# Nanobody replacements against a Desulfosarcina carrier domain-containing protein

The target is a carrier domain-containing protein from Desulfosarcina.

Target sequence: MREEEIDRIVLEMLGQVAPEAPLGGIVANLPFRDQFEFDSVDFLSFILKLESQTGLKISEMDYPRLASLAGCRSYLNRA

Starting nanobody: QVQLQESGGGLVQTGGSLRLSCKASGRGASRLGMAWSRQAPGKQREFVASISWSGSKTYYSGSVKGRFTVSRDNAKETVYLQMNDLKPEDSAVYYCAALGGYGRDDDEPFQPYWGRGTQVTVSS

A model of the two together, with the target as the first chain:
């Protein structure tokens, strides 16, 4: 999966979970929760949307790697 | 240490209703998001619904949306799953979870902590 496609998917799913978040200025290596309101139920919903959109099964042990855009790029690039 | 105790499962006919309860006791339990999942024999565990600690945010899987309602009463430390218009495909062990980590003051990684489950059987 190309990095541009990863970014588009991740930002689209974040927008569905947190529609009022200011995603245009997202900082790639900061956790989402440090940039806008994003709690544990938002995060779980985001992970489930990523699974649905990509067809990948994401282990619960890997969830912490998906807490930032940079982490999502790293995880989804190797899938 | 959050302890989880599901209850309210049982046998019900198609079209019927059940209300599941999950008592989440222990330090900080009322400040955690909570989720329900289910697992039918031979299938993977699947997400059903989640609710934020305040109750202001809820999420549902597509298969239950419109039929199931998640709610919580923090004074009783209990989360509920109201299941209406039940179908045989809803038959499963239902688990509740505390959504630990990823909190404002929590340095632990995000990880759901699942309970022991309660059986729901929907007969035709």
């Amino acid at each position: 999966m190309r990095e541009e496609e990863i970014d588009r998917i991740v930002l689209e799913m974040l927008g569905q979970v947190a529609p009022e978040a200011p995603l245009g200025g997202i900082v790639a290596n900061l956790p989402f929760r440090d940039q806008f309101e994003f709690d544990s139920v938002d995060f779980l919903s985001f992970i489930l949307k990523l699974e649905s959109q990509t067809g990948l099964k994401i282990s619960e042990m890997d969830y912490p790697r998906l807490a930032s855009l940079a982490g999502c790029r790293s995880y989804l690039n190797r899938a | 240490q959050v302890q989880l105790q599901e209850s309210g499962g049982g046998l019900v006919q198609t079209g019927g209703s059940l209300r599941l309860s999950c008592k989440a006791s222990g330090r900080g339990a009322s400040r955690l998001g909570m989720a329900w999942s289910r697992q039918a024999p031979g299938k993977q565990r699947e997400f059903v619904a989640s609710i934020s600690w305040s109750g202001s945010k809820t999420y549902y899987s597509g298969s239950v949306k419109g039929r199931f309602t998640v709610s919580r009463d923090n004074a009783k430390e209990t989360v509920y799953l109201q299941m209406n218009d039940l179908k045989p495909e809803d038959s499963a062990v239902y688990y509740c979870a505390a959504l630990g980590g990823y909190g404002r003051d929590d340095d632990e990684p995000f990880q759901p902590y699942w309970g022991r489950g309660t059986q729901v059987t929907v007969s035709s």

All structures and binding outcomes here are computational predictions, and none has been measured.

## Y102V

Q: The starting nanobody is the first template, meaning the best design so far. What happens when valine replaces its CDR3 residue Y102?

A: Computed binding goes down. The tyrosine hydrogen-bonds to the backbone of target R33 and rests against R33, F38, D39 and F43. With valine, the binder cannot be placed reliably, perhaps because this side chain offers neither a broad ring nor a polar group. Y102 stays.

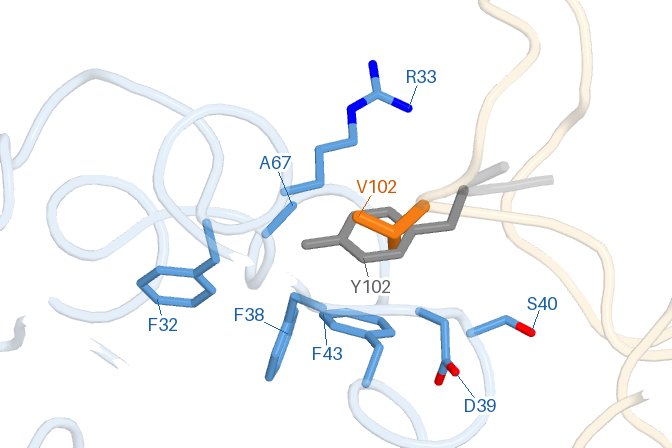
Y102V, with the old side chain gray, the new one orange and target residues, including R33, F38, D39 and F43, blue. The close-ups each come from a single predicted structure, whose polar contacts are dashed; the text follows the consensus of the predictions, so the two can differ.

## K57N

Q: How does asparagine fare in place of the binder's K57, in CDR2?

A: It is predicted to be neutral, so the template stands. Salt bridges to target D39 and D42 disappear, and asparagine finds no lasting partner. The binder shifts, however, and its R45 pairs with target E51, which may offset the loss.

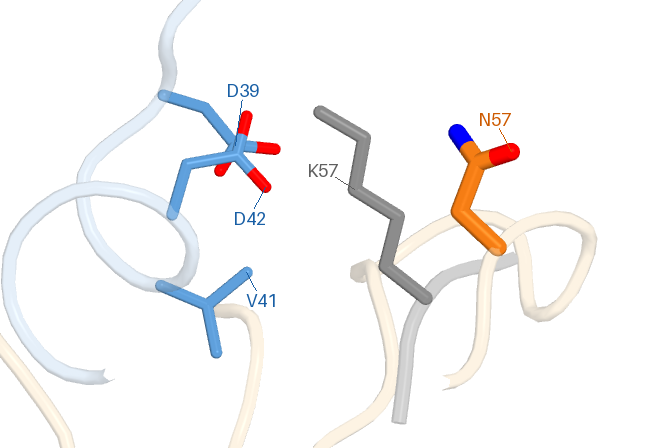
K57N beside target D39, V41 and D42.

## F110L

Q: What does exchanging phenylalanine for leucine do at CDR3 position 110?

A: The replacement is predicted to impair binding and is dropped. F110 lies against target S40, F43 and Y63, whereas the leucine candidate has no dependable docked position. This aromatic patch seems to need more than hydrophobicity alone.

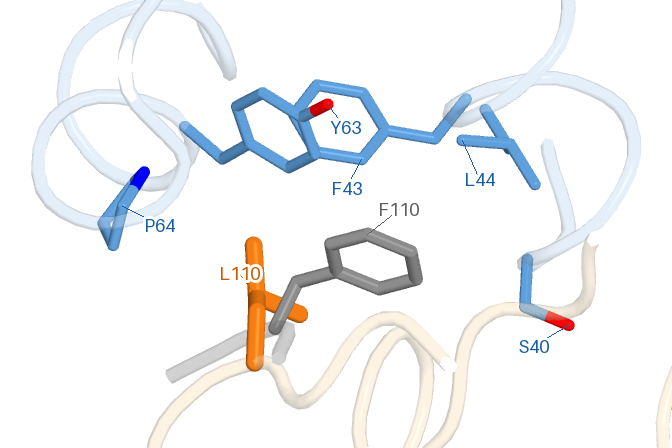
F110L among target S40, F43, L44, Y63 and P64.

## I51R

Q: What if arginine replaces I51 in CDR2?

A: Computed binding is about the same, and I51 remains. Either side chain only grazes target V41, which may explain the tolerance. As the binder shifts, its A35 gains contact with target L44 while its F47 loses it.

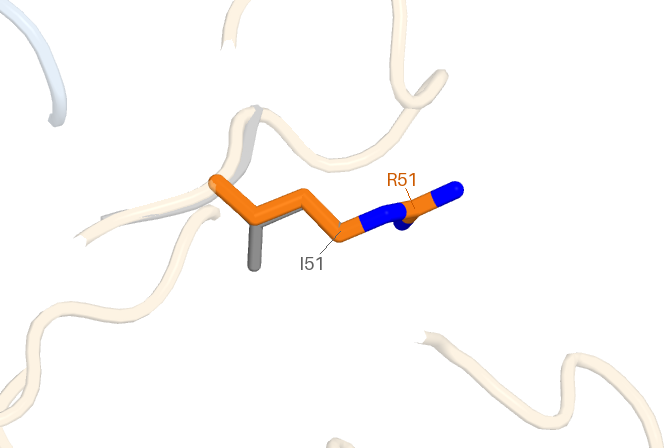
I51R, with the old binder laid onto the new pose and no target residue near enough to draw.

## Y102D and P112L

Q: How does CDR3 respond to aspartate at 102 together with leucine at 112?

A: This candidate is predicted to bind better and becomes the template. D102 gives up the ring's packing but hydrogen-bonds through its backbone to target R33, whose positive charge may suit an acidic neighbor. L112 keeps proline's contact with target E60 and also reaches Y63. The pose shifts, moving binder F47 from target L44 to S45 and K49. This comparison cannot credit either replacement alone.

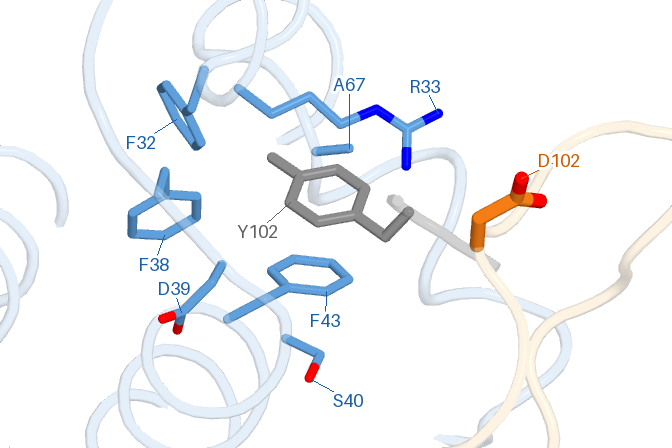
Y102D near target R33, F38, D39 and F43.

## M34S and G103A

Q: What comes of pairing M34S in CDR1 with G103A in CDR3?

A: The pair is expected to hurt binding, and neither is kept. Position 34 only brushes the target before and after, while position 103 loses a faint contact with target R33. Neighboring binder D102 also loses its hydrogen bond to R33. The loop may need glycine's flexibility, though the two effects cannot be separated.

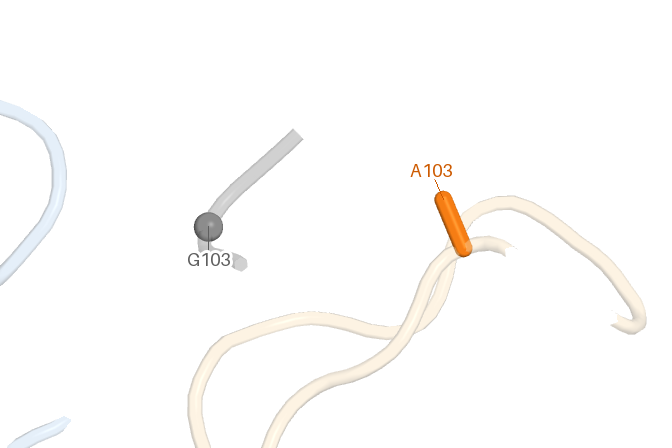
G103A, with the old binder laid onto the new pose and no target residue within drawing range.

## G33N

Q: What happens when G33 in CDR1 becomes asparagine?

A: Computed binding goes up, and N33 joins the template. Glycine scarcely reaches target V41, whereas asparagine sits against it and hydrogen-bonds to target S40. Binder S52 also gains contact with V41. A modest side chain appears to fill unused space at this helix.

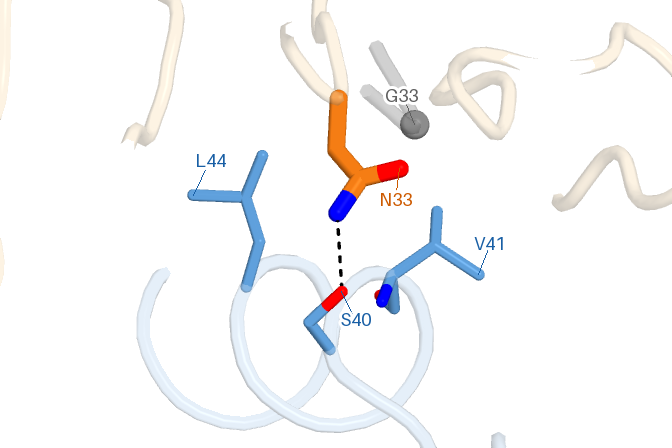
G33N facing target S40, V41 and L44.

## D102Y

Q: In this template, what does returning position 102 to tyrosine do?

A: The reversal is predicted to be deleterious. The ring contacts target R33, D39, S40 and F43, but the backbone hydrogen bond to R33 goes, as does binder Y59's packing against target D42. Aspartate stays, and its polar chemistry appears to be worth more here than extra packing.

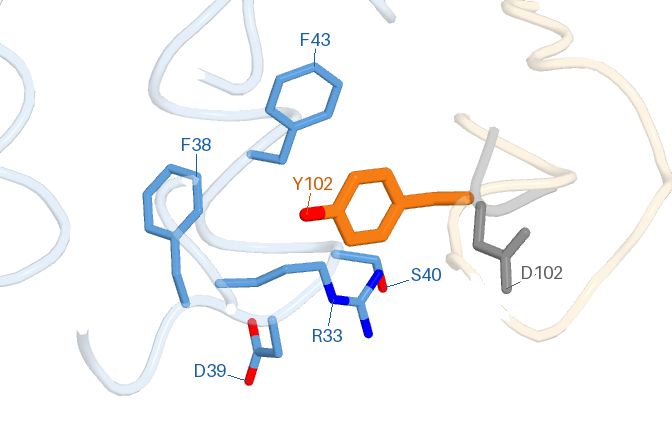
D102Y beside target R33, F38, D39, S40 and F43.

## L112M

Q: How does methionine compare with leucine at CDR3 position 112?

A: It is predicted to improve binding and is carried forward. In the current template, leucine rests only on target E60. Methionine lies against target L44 and Y63, and its backbone hydrogen-bonds to E60. Its longer, unbranched side chain probably reaches this hydrophobic surface more easily.

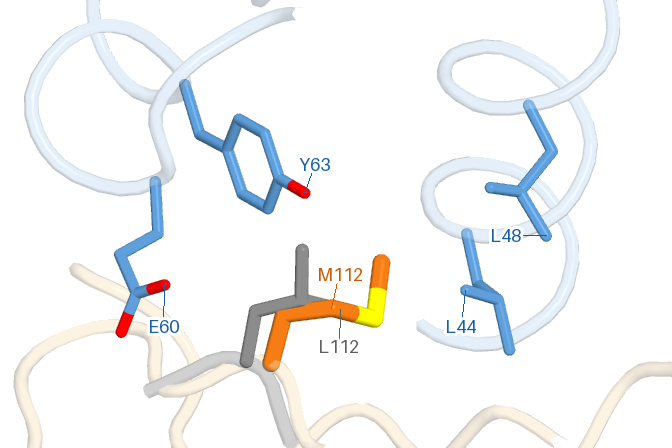
L112M among target L44, L48, E60 and Y63.

## S52R

Q: What is the effect of arginine in place of the binder's S52, in CDR2?

A: The candidate is predicted to bind worse, so serine stays. Arginine keeps the contact with target V41 and adds a salt bridge to target D39, so the contacts do not explain the decline. Fitting a large cation near binder K57, which also pairs with D39, may carry a cost.

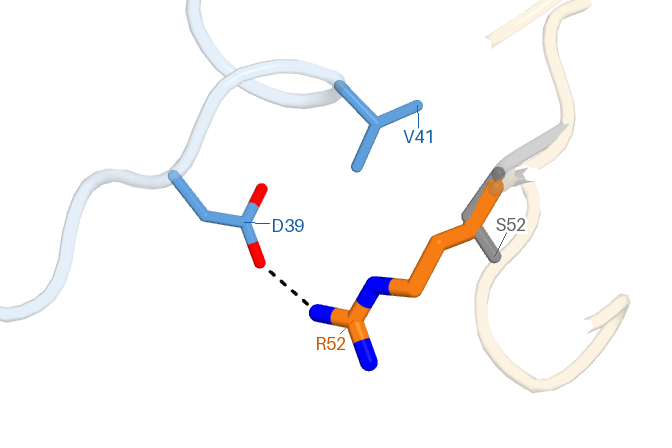
S52R next to target D39 and V41.

## S50Y

Q: What if S50 in CDR2 becomes tyrosine?

A: Computed binding goes down sharply, and the template is unchanged. Serine hydrogen-bonds to target S45, while the tyrosine candidate yields no trustworthy complex. The ring is probably too large for a site so close to the target helix.

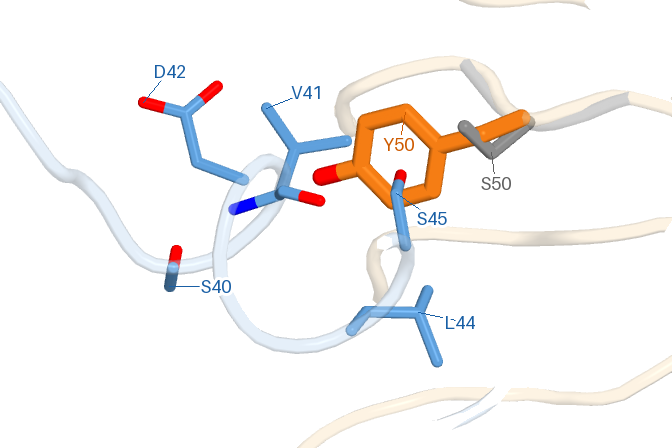
S50Y laid onto the earlier design's pose, near target V41, L44 and S45.

## R104Q

Q: How does glutamine fare in place of R104 in CDR3?

A: It is predicted to be neutral and is not adopted. Arginine lies against target R33, putting like charges together. Glutamine hydrogen-bonds to R33 instead, and binder Q111 gains a hydrogen bond to target E60. These contacts look favorable and leave the flat result unexplained.

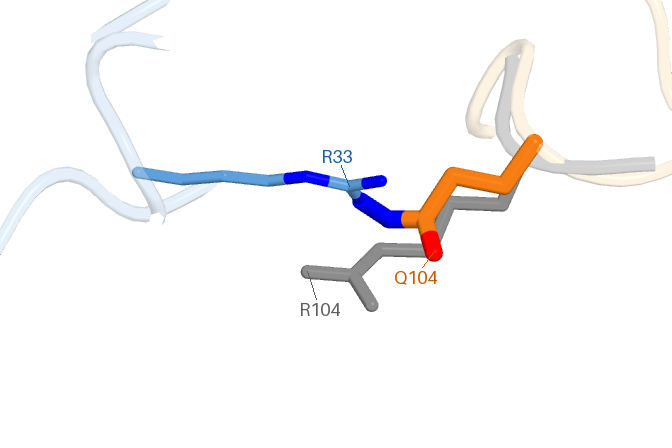
R104Q beside target R33.

## R104M

Q: And methionine at the same position?

A: Computed binding again holds level, and R104 remains. Methionine still touches target R33 but carries no charge. Together with the glutamine result, this suggests that the repulsion costs little.

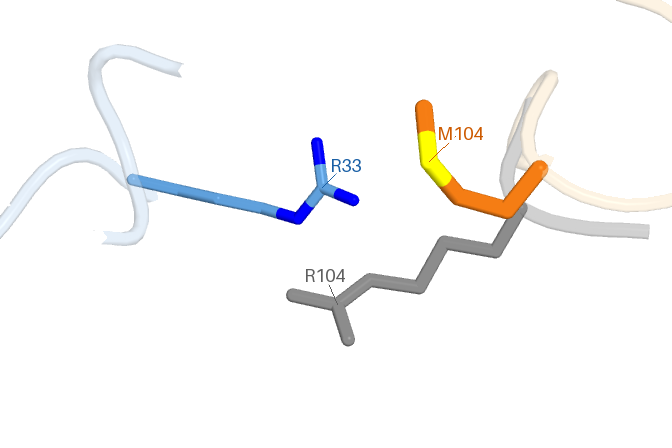
R104M beside target R33.

## N33P

Q: What follows when proline replaces N33 in CDR1?

A: The replacement is predicted to be beneficial and enters the template. The hydrogen bond to target S40 is lost, but proline nestles against S40, V41 and L44. Binder Y59 also trades contact with target S45 for V41. The compact ring may match this largely nonpolar patch while stiffening the loop.

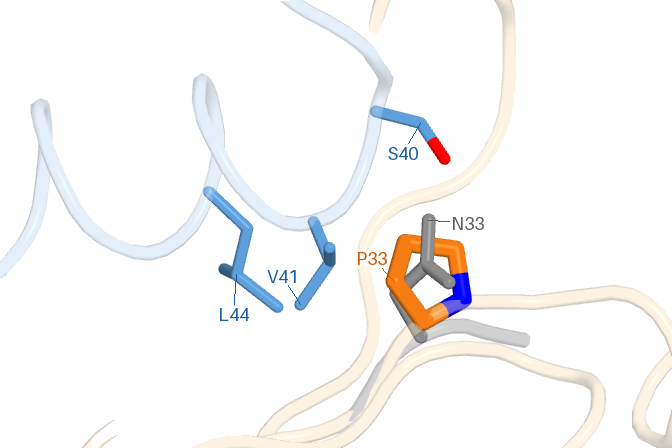
N33P facing target S40, V41 and L44.

## P33I

Q: How does isoleucine compare with that proline?

A: It is predicted to bind far worse, so P33 stays. Isoleucine touches the same target residues, while binder A35 loses target L44 and binder Y59 regains target S45. These changes hardly account for so large a drop. Branched bulk or an altered loop shape may be responsible.

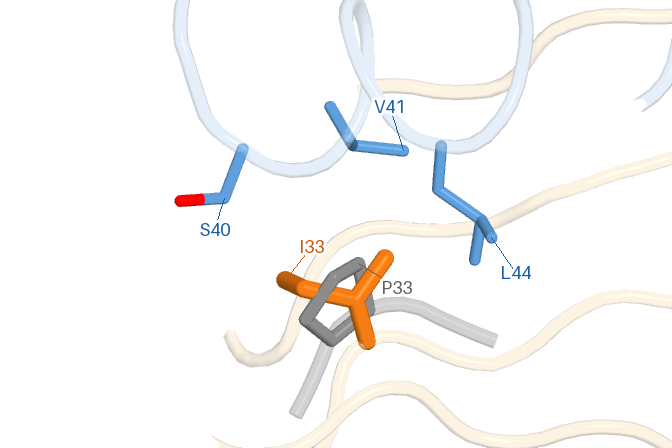
P33I facing target S40, V41 and L44.

## A35G and Y59I

Q: What do A35G in CDR1 and Y59I in CDR2 do together?

A: Computed binding is essentially unchanged, and neither is kept. Glycine retains little of alanine's contact with target L44. Isoleucine loses tyrosine's hydrogen bonds to target D42 and the V17 backbone, but touches V17, V41 and S45. Those bonds may be dispensable, or the replacements may offset each other.

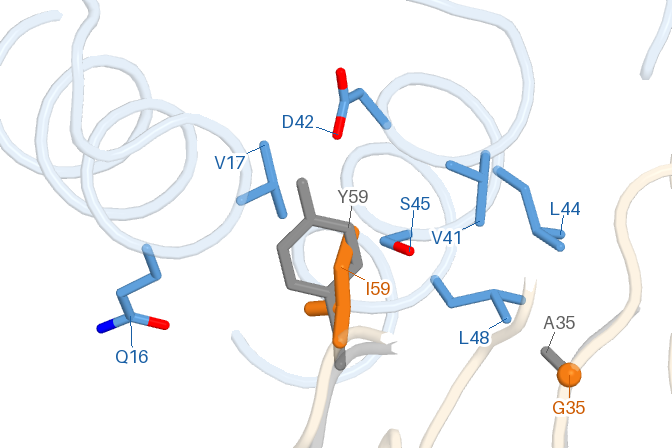
Y59I and A35G with target residues including V17, V41, D42, L44 and S45.

## S50R and L99Q

Q: What about S50R in CDR2 combined with L99Q in CDR3?

A: The pair is expected to hurt binding severely and is discarded. In the template, S50 hydrogen-bonds to target S45, and L99 rests on target L44 and Y63. The candidate cannot be docked with confidence. Crowding at 50, a polar amide on a hydrophobic patch, or both could be the cause.

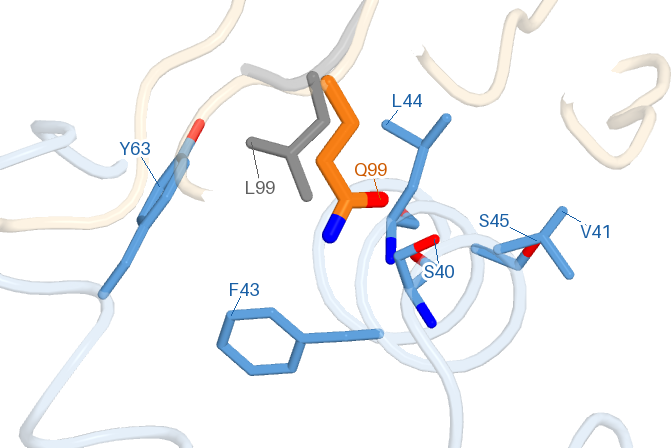
L99Q laid onto the earlier design's pose, near target F43, L44 and Y63.

## P33W

Q: What does tryptophan do at CDR1 position 33?

A: It is predicted to impair binding greatly, and proline is retained. Proline's fit against target S40, V41 and L44 gives way to an uncertain placement of the whole binder. As with isoleucine, the site seems unable to accommodate the bulk.

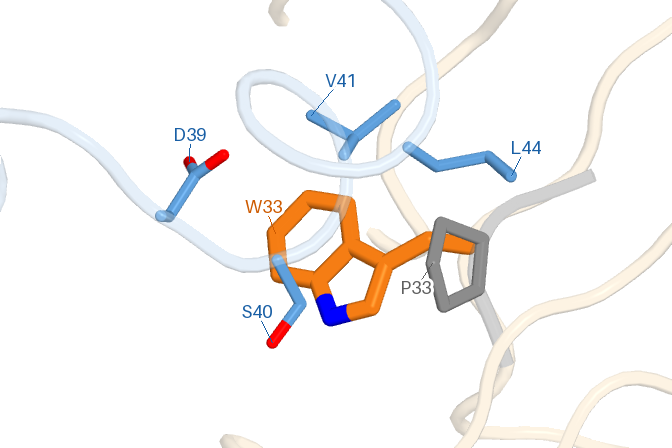
P33W near target D39, S40, V41 and L44.

## The final design and what the target favors

The best design is the N33P candidate, which differs from the start by G33P, Y102D and P112M. It is predicted to bind far better than the starting nanobody, and its interface is modelled with confidence.

Final sequence: QVQLQESGGGLVQTGGSLRLSCKASGRGASRLPMAWSRQAPGKQREFVASISWSGSKTYYSGSVKGRFTVSRDNAKETVYLQMNDLKPEDSAVYYCAALGGDGRDDDEPFQMYWGRGTQVTVSS

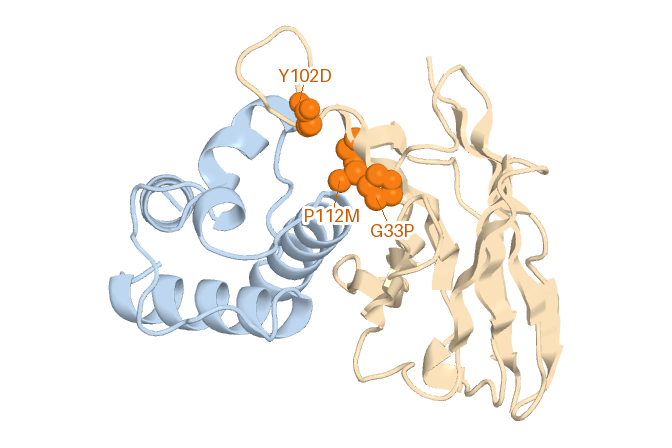
The final complex, with the target pale blue, the binder pale orange and the side chains of G33P, Y102D and P112M as orange spheres.

The predictions favor well-fitted nonpolar side chains over the target's helical surface around V41, F43, L44 and Y63. In the binder, that means a compact proline at 33, a flexible methionine at 112 and an aromatic ring at 110, with A35 and L99 alongside. Framework residues F47 and W114 extend the contact to target L48.

Among the binder's polar positions, they favor aspartate at 102 near target R33 and small serines at 50 and 52. Binder K57 and Y59 make polar contacts with target D42, yet candidates lacking them show little computed change, as do those that remove the charge at 104.

The predictions argue against bulk at binder positions 33, 50 and 52, valine or tyrosine at 102, and leucine at 110. On this target, an added salt bridge or hydrogen bond does not by itself raise computed binding, and the fit of the side chain appears to matter more.